Scientist: The target is nucleoside kinase from Halobacteriales: MDVRTDESLVVCPECGHERSFVQPSLCIVTGAAGTGKTTIRRTLAGRVDAVFLEDDSIVPDECEFSSEETFNEYVLRLCRDVAQSNVPPVLFTTGLGVPENVEGLVNRRYFADSHYLALVCDDDVQADRLRARPRWEGSDYWADVDKQVEFNNWFKDYAVEEGIDLLDTTNMTIEETATDVAQWLANHVTEQNTYCD

The starting nanobody, numbered sequentially along its chain, is: QVQLQESGGGSVQAGGSLRLSCVASGSTSSISTIDWYRQAPGKQRELVAGITRSGKTKYGDFVKGRFTISRDNAKNTVYLQMDSLKPEDTAVYYCAADLFWSRRPDDAYWGHGTQVTVSS

Predicted structure:
Amino acid sequence: MDVRTDESLVVCPECGHERSFVQPSLCIVTGAAGTGKTTIRRTLAGRVDAVFLEDDSIVPDECEFSSEETFNEYVLRLCRDVAQSNVPPVLFTTGLGVPENVEGLVNRRYFADSHYLALVCDDDVQADRLRARPRWEGSDYWADVDKQVEFNNWFKDYAVEEGIDLLDTTNMTIEETATDVAQWLANHVTEQNTYCD
Amino acid sequence: QVQLQESGGGSVQAGGSLRLSCVASGSTSSISTIDWYRQAPGKQRELVAGITRSGKTKYGDFVKGRFTISRDNAKNTVYLQMDSLKPEDTAVYYCAADLFWSRRPDDAYWGHGTQVTVSS
């Protein structure tokens, strides 16, 4: 049940009208580790009419990925499958969350637009959150903390140039952040069903 | 896209020194780490040294203080100073770059390699 053409066609079961449906937008919430993505995804679950996917939670049973690009294609294919069920997909991701990683993928062509929102915060806040996590305790993970702090600063420095919206969460509560993310999603999520007035 | 070009390889007698350079071009702001690897004939590629954007370093166990990695971010260049060279250091040396958004420890981009030959 794959639409392999540049044209998507749906038929209304009540009137038989054939029309192209609006291709969905892909909304991506990104940011370095320690900026609150997972907490916000959990807070918004069930409060927004969309399916939330998180690439860190995707564990295919029988697939071995030879490259990050192959994995990125798989993630976008899952987002495509959600969209083909007439439900907006929203992807929460660290690694796939920049246009350079998305805009050249084969499965990108099933979406009209891609919209990126990066959660950022001050270095000290991020580092403290990371060091408080069980898997980030001890000296073994300090180089990874440094990478994530540097990545967070990359978003602050280059996001606008890369077409990525920013939300600075440094002084925001979880609910304030969730509200702003929900508003951003509402402004960018495209309705999947546009047939039978 | 990132491209990497190694230089500075060559032949030297045991006990000598060489300085390797890795010049990065393209989307260099995206690079989080640059690593040096080496591969001798019939052996697997092994980590020699790595350096983060902030300047934190790591070294393979066999280095034992003989090599020093450094980074000049303004020139997008990483250097590997190799002192007290031994014949077992003979290998092709590759630089590799990892990007901020990589999920895996595998480096995303690789240079062509530069030959280092240490005579006894």
């Amino acid at each position: 049940m794959d639409v392999r053409t540049d044209e998507s066609l749906v038929v209304c079961p009540e009137c038989g009208h054939e029309r192209s449906f609006v291709q969905p937008s892909l909304c991506i919430v990104t940011g370095a580790a320690g900026t609150g993505k997972t907490t916000i995804r959990r807070t918004l679950a069930g409060r927004v009419d969309a399916v939330f996917l998180e690439d860190d939670s995707i564990v295919p049973d029988e697939c071995e990925f030879s490259s990050e690009e192959t994995f990125n294609e798989y993630v976008l294919r899952l987002c495509r499958d959600v969209a083909q069920s007439n439900v907006p997909p929203v992807l929460f991701t660290t690694g796939l969350g920049v246009p350079e990683n998305v805009e050249g993928l084969v499965n990108r062509r099933y979406f009209a637009d891609s919209h990126y929102l990066a959660l950022v915060c001050d270095d000290d806040v991020q580092a403290d959150r990371l060091r408080a996590r069980p898997r980030w305790e001890g000296s073994d993970y300090w180089a990874d903390v440094d990478k994530q702090v540097e990545f967070n600063n990359w978003f602050k420095d280059y996001a606008v140039e890369e077409g990525i919206d920013l939300l600075d969460t440094t002084n925001m509560t979880i609910e304030e952040t969730a509200t702003d993310v929900a508003q951003w999603l509402a402004n960018h999520v495209t309705e999947q069903n546009t047939y039978c007035d | 896209q990132v491209q990497l070009q190694e230089s500075g390889g060559g032949s030297v007698q045991a006990g000598g020194s060489l300085r390797l350079s890795c010049v990065a071009s393209g989307s260099t702001s995206s690079i989080s780490t640059i690593d040096w690897y080496r591969q001798a004939p019939g052996k697997q590629r092994e980590l020699v040294a790595g350096i983060t954007r902030s300047g934190k370093t790591k070294y393979g166990d066999f280095v034992k203080g003989r090599f020093t990695i450094s980074r000049d971010n303004a020139k997008n260049t990483v250097y590997l100073q190799m002192d007290s060279l031994k014949p077992e250091d003979t290998a092709v040396y590759y630089c590799a770059a990892d990007l901020f958004w990589s999920r895996r420890p595998d480096d995303a981009y690789w240079g062509h390699g530069t030959q280092v030959t240490v005579s006894s």

Every structure and binding effect here is predicted by computation rather than measured.

In the first round, S30R replaces a CDR1 serine that grazes the target's Glu100 and Trp154. What happens?

Colleague: The swap is predicted to be harmful, so the starting design remains our template. Arg30 forms salt bridges with the target's Glu100 and Glu162, but these may not repay the cost of confining a long side chain.

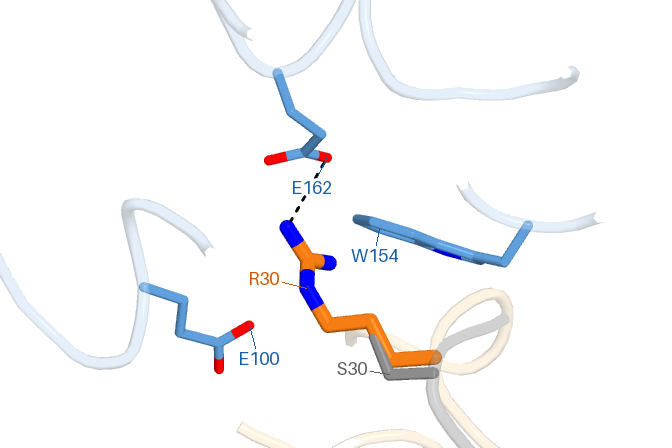
S30R near Glu100, Trp154 and Glu162, with the old side chain gray, the new one orange and target residues blue. Dashes in these pictures mark polar contacts in a single prediction; some don't hold up in repeat predictions, and the text doesn't count them.

Scientist: And L99R, in CDR3, where leucine only brushes the target's Lys147?

Colleague: It is predicted to be harmless, with no real gain, so we keep leucine. Arg99 pairs with the target's Glu100, though water may compete for that salt bridge.

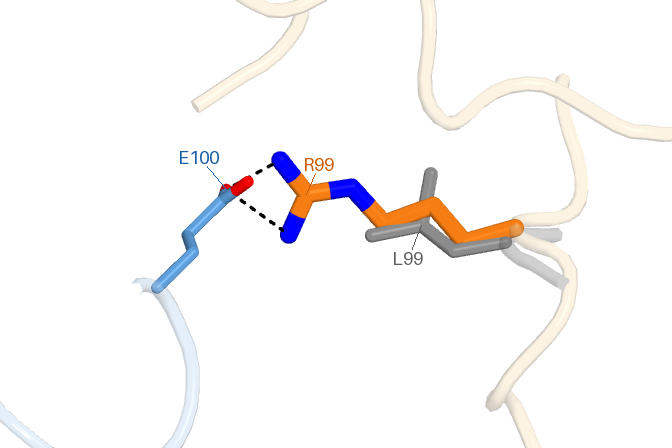
L99R beside the target's Glu100.

Scientist: Next come W101H and R104T, both in CDR3. Trp101 nestles against the target's Gly95, Val98, Asn101, Phe151 and Trp154, hydrogen-bonding to the asparagine. Arg104 bonds to the target's Phe65 backbone and, through its own backbone, to Glu68.

Colleague: Together they are predicted to be harmful. His101 keeps most contacts but loses Trp154, and Thr104 gives up arginine's bonds. Either loss could be responsible.

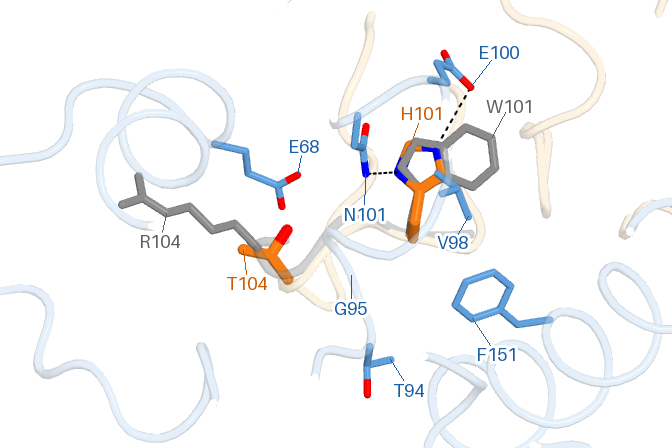
W101H and R104T, with target residues including Glu68, Val98, Asn101 and Phe151.

Scientist: What about R103L with R104K? Besides those Arg104 bonds, this involves Arg103, which salt-bridges the target's Asp55 and Glu68, hydrogen-bonds to Asn72, and lies against Phe71 and Gly95.

Colleague: The prediction is harmful. Neither new residue holds a lasting contact. Leucine cannot pair with acids, which probably matters, though the lysine may share the blame.

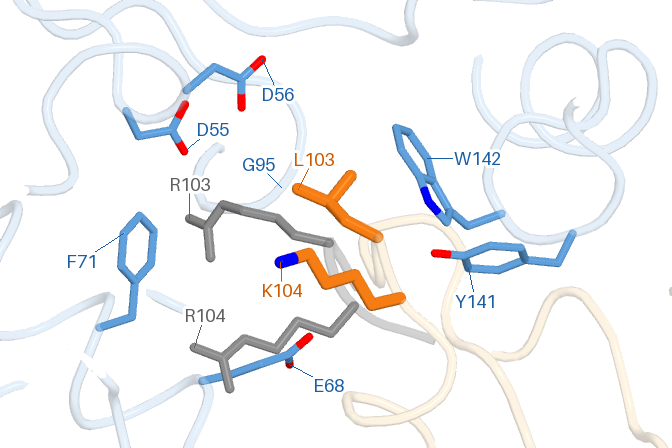
R103L and R104K, with target residues including Asp55, Asp56, Glu68 and Phe71.

Scientist: F100W enlarges a CDR3 ring that rests on the target's helix at Glu150, Phe151 and Trp154. How does it fare?

Colleague: Tryptophan is predicted to be harmful here. It touches the same residues, so the extra bulk may simply crowd them.

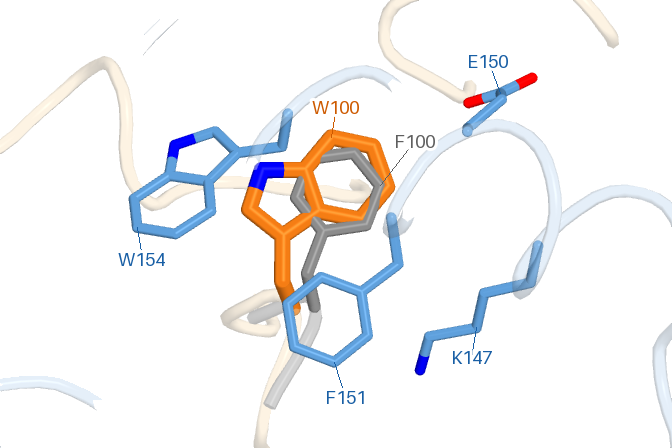
F100W against the target's Glu150, Phe151 and Trp154.

Scientist: Suppose we combine S30E, at the serine near the target's Glu100, with S102R, in CDR3, where the backbone bonds to the target's Lys147.

Colleague: That pair is predicted to be harmful. Glu30 puts a negative charge close to the target's Glu100, while Arg102 loses the backbone bond and only skims Glu68 and Tyr141. Repulsion and the lost bond are both plausible causes.

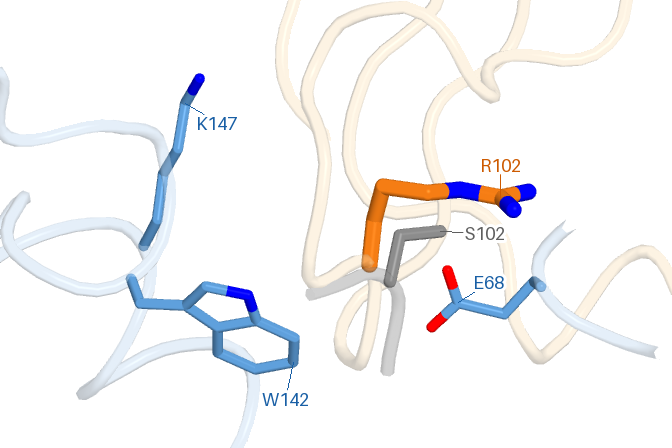
S102R near the target's Glu68, Trp142 and Lys147.

Scientist: In CDR1, Ser29 leans on the target's Tyr158. What does S29M do?

Colleague: Methionine is predicted to be harmless, but isn't adopted. It leans on the same tyrosine, apparently no more usefully. The nanobody's Thr33 and Asp35 gain hydrogen bonds to the target's Tyr141, without overall benefit.

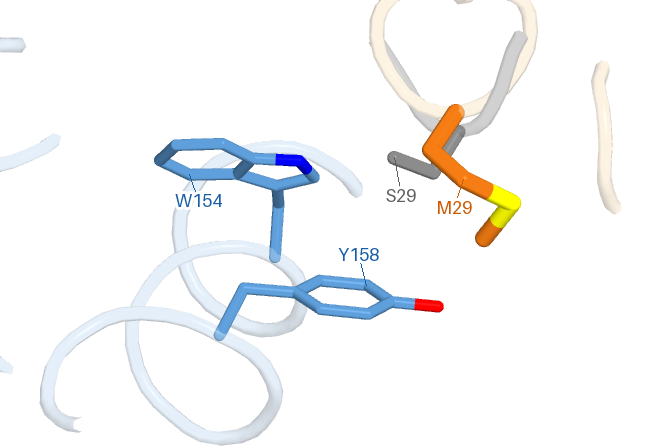
S29M beside the target's Trp154 and Tyr158.

Scientist: And S29M together with T52H, at a CDR2 threonine just within reach of the target's Asp146 and Glu150?

Colleague: This combination is predicted to be severely harmful, leaving the nanobody without a reliable placement. Since S29M alone is tolerated, suspicion falls on histidine, perhaps too bulky there.

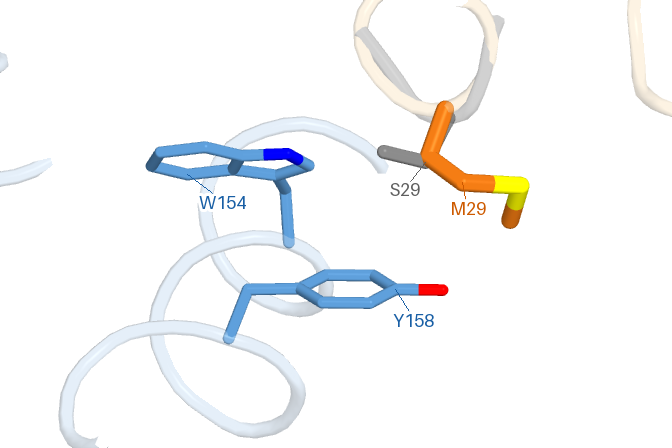
S29M, from the pair with T52H, near the target's Trp154 and Tyr158.

Scientist: Then there's S30I with S102D, again replacing the lightly engaged Ser30 and the serine whose backbone holds the target's Lys147.

Colleague: They are predicted to be very harmful, and no trustworthy binding arrangement emerges. Aspartate might be repelled by the target's nearby Glu68, or isoleucine might distort CDR1; this round can't separate them.

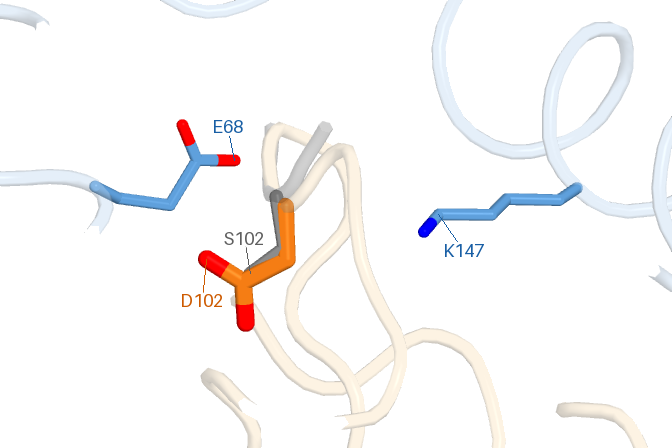
S102D near the target's Glu68 and Lys147.

Scientist: How about L99Q, at the leucine that brushes the target's Lys147?

Colleague: Harmless is the prediction, and the template stands. Gln99 hardly reaches the target's Glu100 and Lys147, while the nanobody's Ser29 gains a hydrogen bond to Trp154. Position 99 seems undemanding.

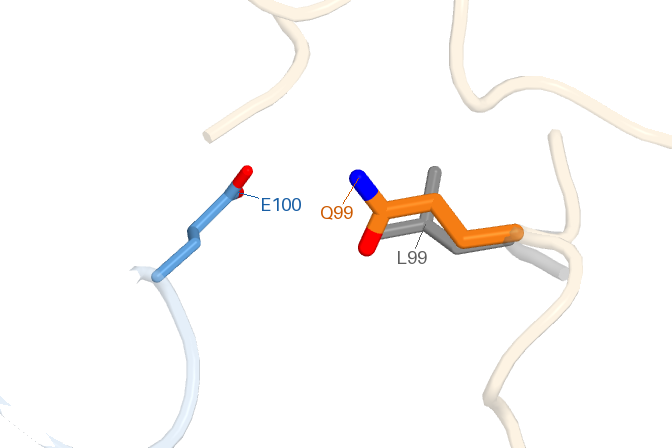
L99Q near the target's Glu100.

Scientist: F100L removes the ring resting on the target's Glu150, Phe151 and Trp154. What follows?

Colleague: Leucine is predicted to be helpful and enters the template. It keeps those packing partners, and the nanobody's Ser32 gains a hydrogen bond to Glu150. Given the tryptophan result, a smaller hydrophobic side chain probably lets the loops settle better against this helix.

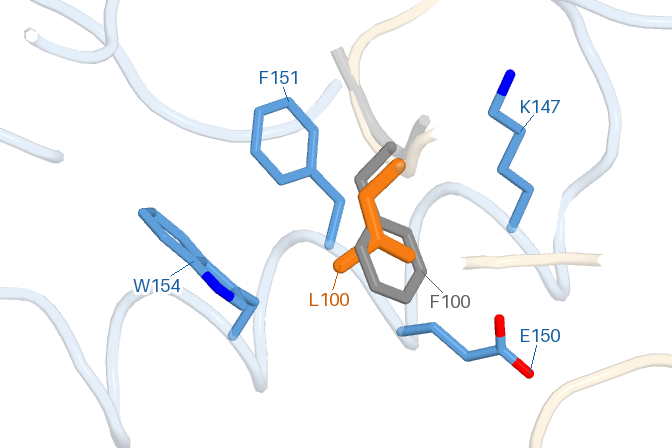
F100L against the target's Glu150, Phe151 and Trp154.

Scientist: From there, take L100R with R104S, replacing that packed leucine and the arginine bonded to the target's Phe65 and Glu68.

Colleague: The effect is predicted to be strongly harmful, with no dependable docking. Burying a charge against the target's aromatic rings is probably costly, though serine may also contribute.

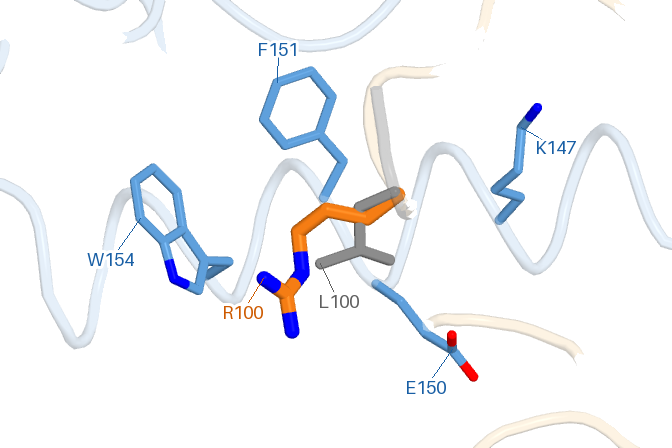
L100R near the target's Lys147, Glu150, Phe151 and Trp154.

Scientist: What of S102Q alone, where serine's backbone bonds to the target's Lys147?

Colleague: It is predicted to be harmless, and serine stays. Gln102 preserves the bond, which needs no particular side chain, although the nanobody's Ser32 loses its bond to the target's Glu150.

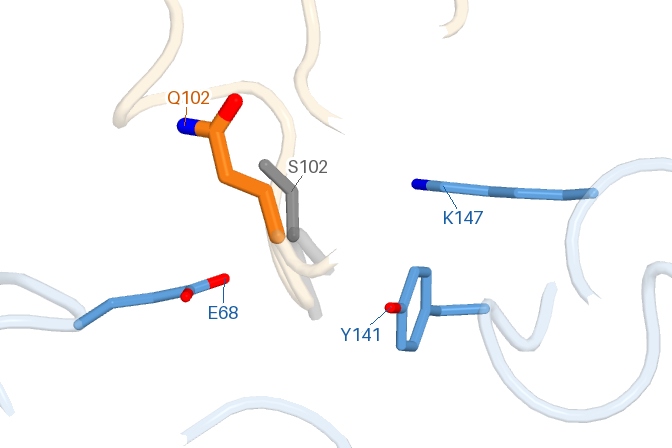
S102Q near the target's Glu68, Tyr141 and Lys147.

Scientist: In CDR2, Lys56 salt-bridges the target's Asp146. And K56R?

Colleague: That too is predicted to be harmless, leaving the template unchanged. Arg56 makes only glancing contact with the target's Trp142 and Asp146, so the salt bridge seems dispensable.

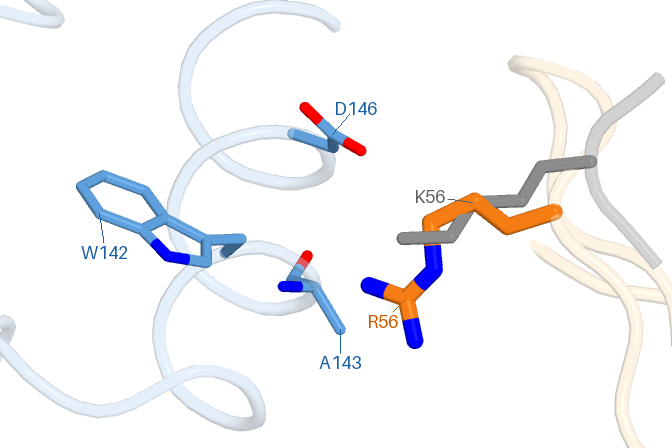
K56R near the target's Trp142 and Asp146.

Scientist: T52S trims a methyl group from the threonine that now just grazes the target's Glu150.

Colleague: The trim is predicted to be helpful, and we carry it forward. Ser52 grazes the same glutamate, while the nanobody's Arg103 gains packing against the target's Tyr141 and loses its Asn72 bond. The contacts don't clearly explain the gain, though a preference for small residues would fit the histidine result.

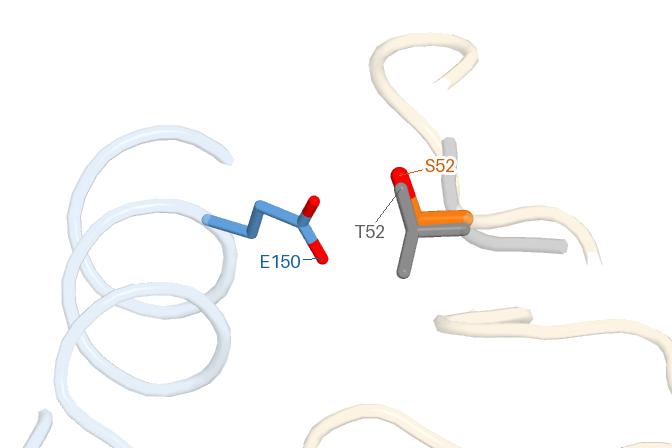
T52S beside the target's Glu150.

Scientist: Ser29 now hydrogen-bonds to the target's Trp154 as well as leaning on Tyr158. What about S29Y?

Colleague: Tyrosine is predicted to be harmful. It lies against the target's Trp154, Tyr158 and Glu162, but trades the Trp154 hydrogen bond for one to Glu162. The rigid ring may fit less easily than flexible methionine.

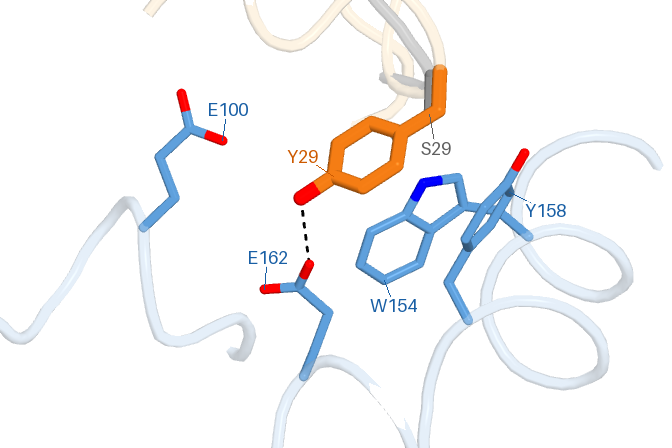
S29Y among the target's Trp154, Tyr158 and Glu162.

Scientist: Now S30G with R104F. Ser30 scarcely meets the target's Trp154, and Arg104 still bonds to Phe65 and Glu68.

Colleague: The pair is predicted to be helpful, and both join the template. Phe104 loses the Phe65 bond but keeps the backbone bond to Glu68 and packs against the target's Pro60, Ser67, Glu68 and Phe71. Gly30 remains peripheral. Covering that partly hydrophobic patch is a plausible explanation, but neither swap appears alone, so the credit is shared.

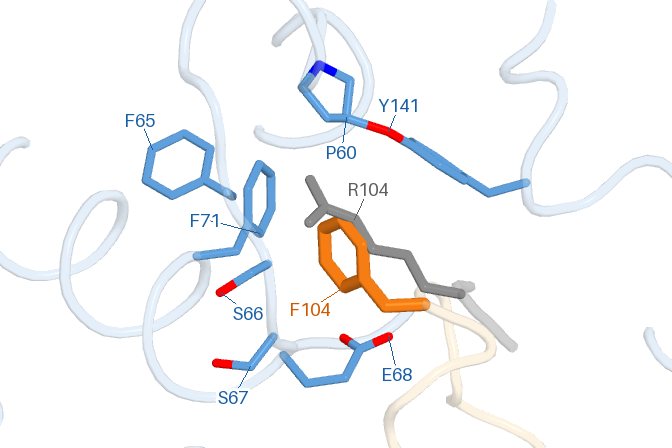
R104F among target residues including Pro60, Ser67, Glu68 and Phe71.

Scientist: And S29T, where serine bonds to the target's Trp154 through both backbone and side chain, and rests on Tyr158?

Colleague: Threonine is predicted to be harmless, and isn't retained. It reproduces those contacts, presumably because it keeps a small hydroxyl-bearing side chain.

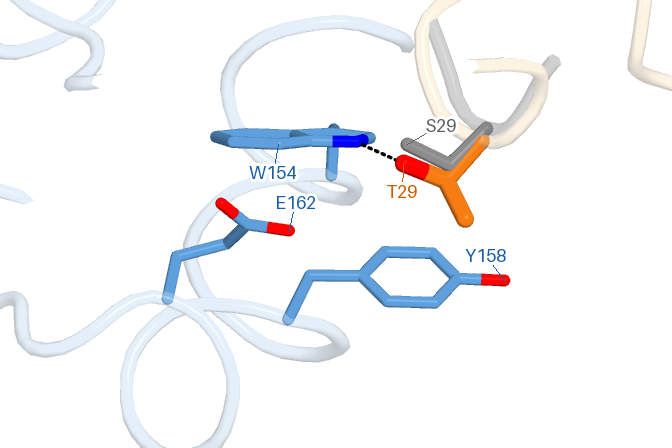
S29T beside the target's Trp154 and Tyr158.

Scientist: Which design comes out best overall?

Colleague: The one carrying F100L, T52S, S30G and R104F, predicted to be far better than the start, with a confidently modelled interface: QVQLQESGGGSVQAGGSLRLSCVASGSTSGISTIDWYRQAPGKQRELVAGISRSGKTKYGDFVKGRFTISRDNAKNTVYLQMDSLKPEDTAVYYCAADLLWSRFPDDAYWGHGTQVTVSS

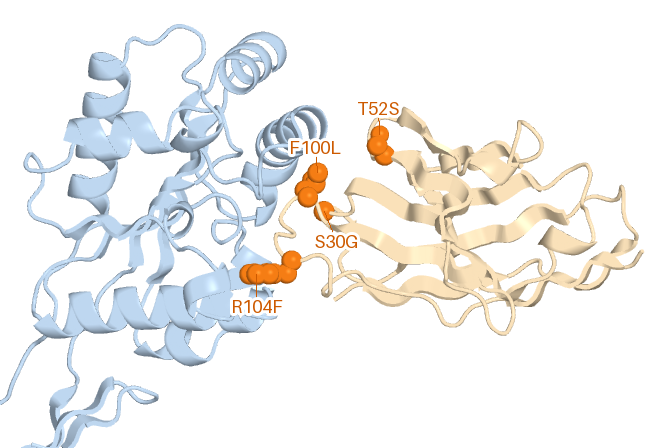
The final complex, with the target pale blue, the nanobody pale orange and side chains differing from the start as orange spheres.

Scientist: So what does this target want from a binder?

Colleague: The predictions favor an interface carried by CDR3. That means a modest hydrophobic residue, Leu100, against the target's Glu150, Phe151 and Trp154; a large aromatic, Trp101, reaching Val98 and Trp154; a positive Arg103 among Asp55, Asp56 and Glu68; and an aromatic Phe104 against Pro60 and Phe71. Support for the last three comes from contacts and paired swaps. The nanobody's Asp98 and the backbones at 99 and 102 hold the target's Lys147.

Around that core, the predictions favor small residues at nanobody positions 30 and 52, and serine or threonine at 29, while 56 and 99 look tolerant. They argue against large rings at 29 or 100 and, less certainly, against charge at 30, 100 or 102. An extra salt bridge alone is no assurance of improvement.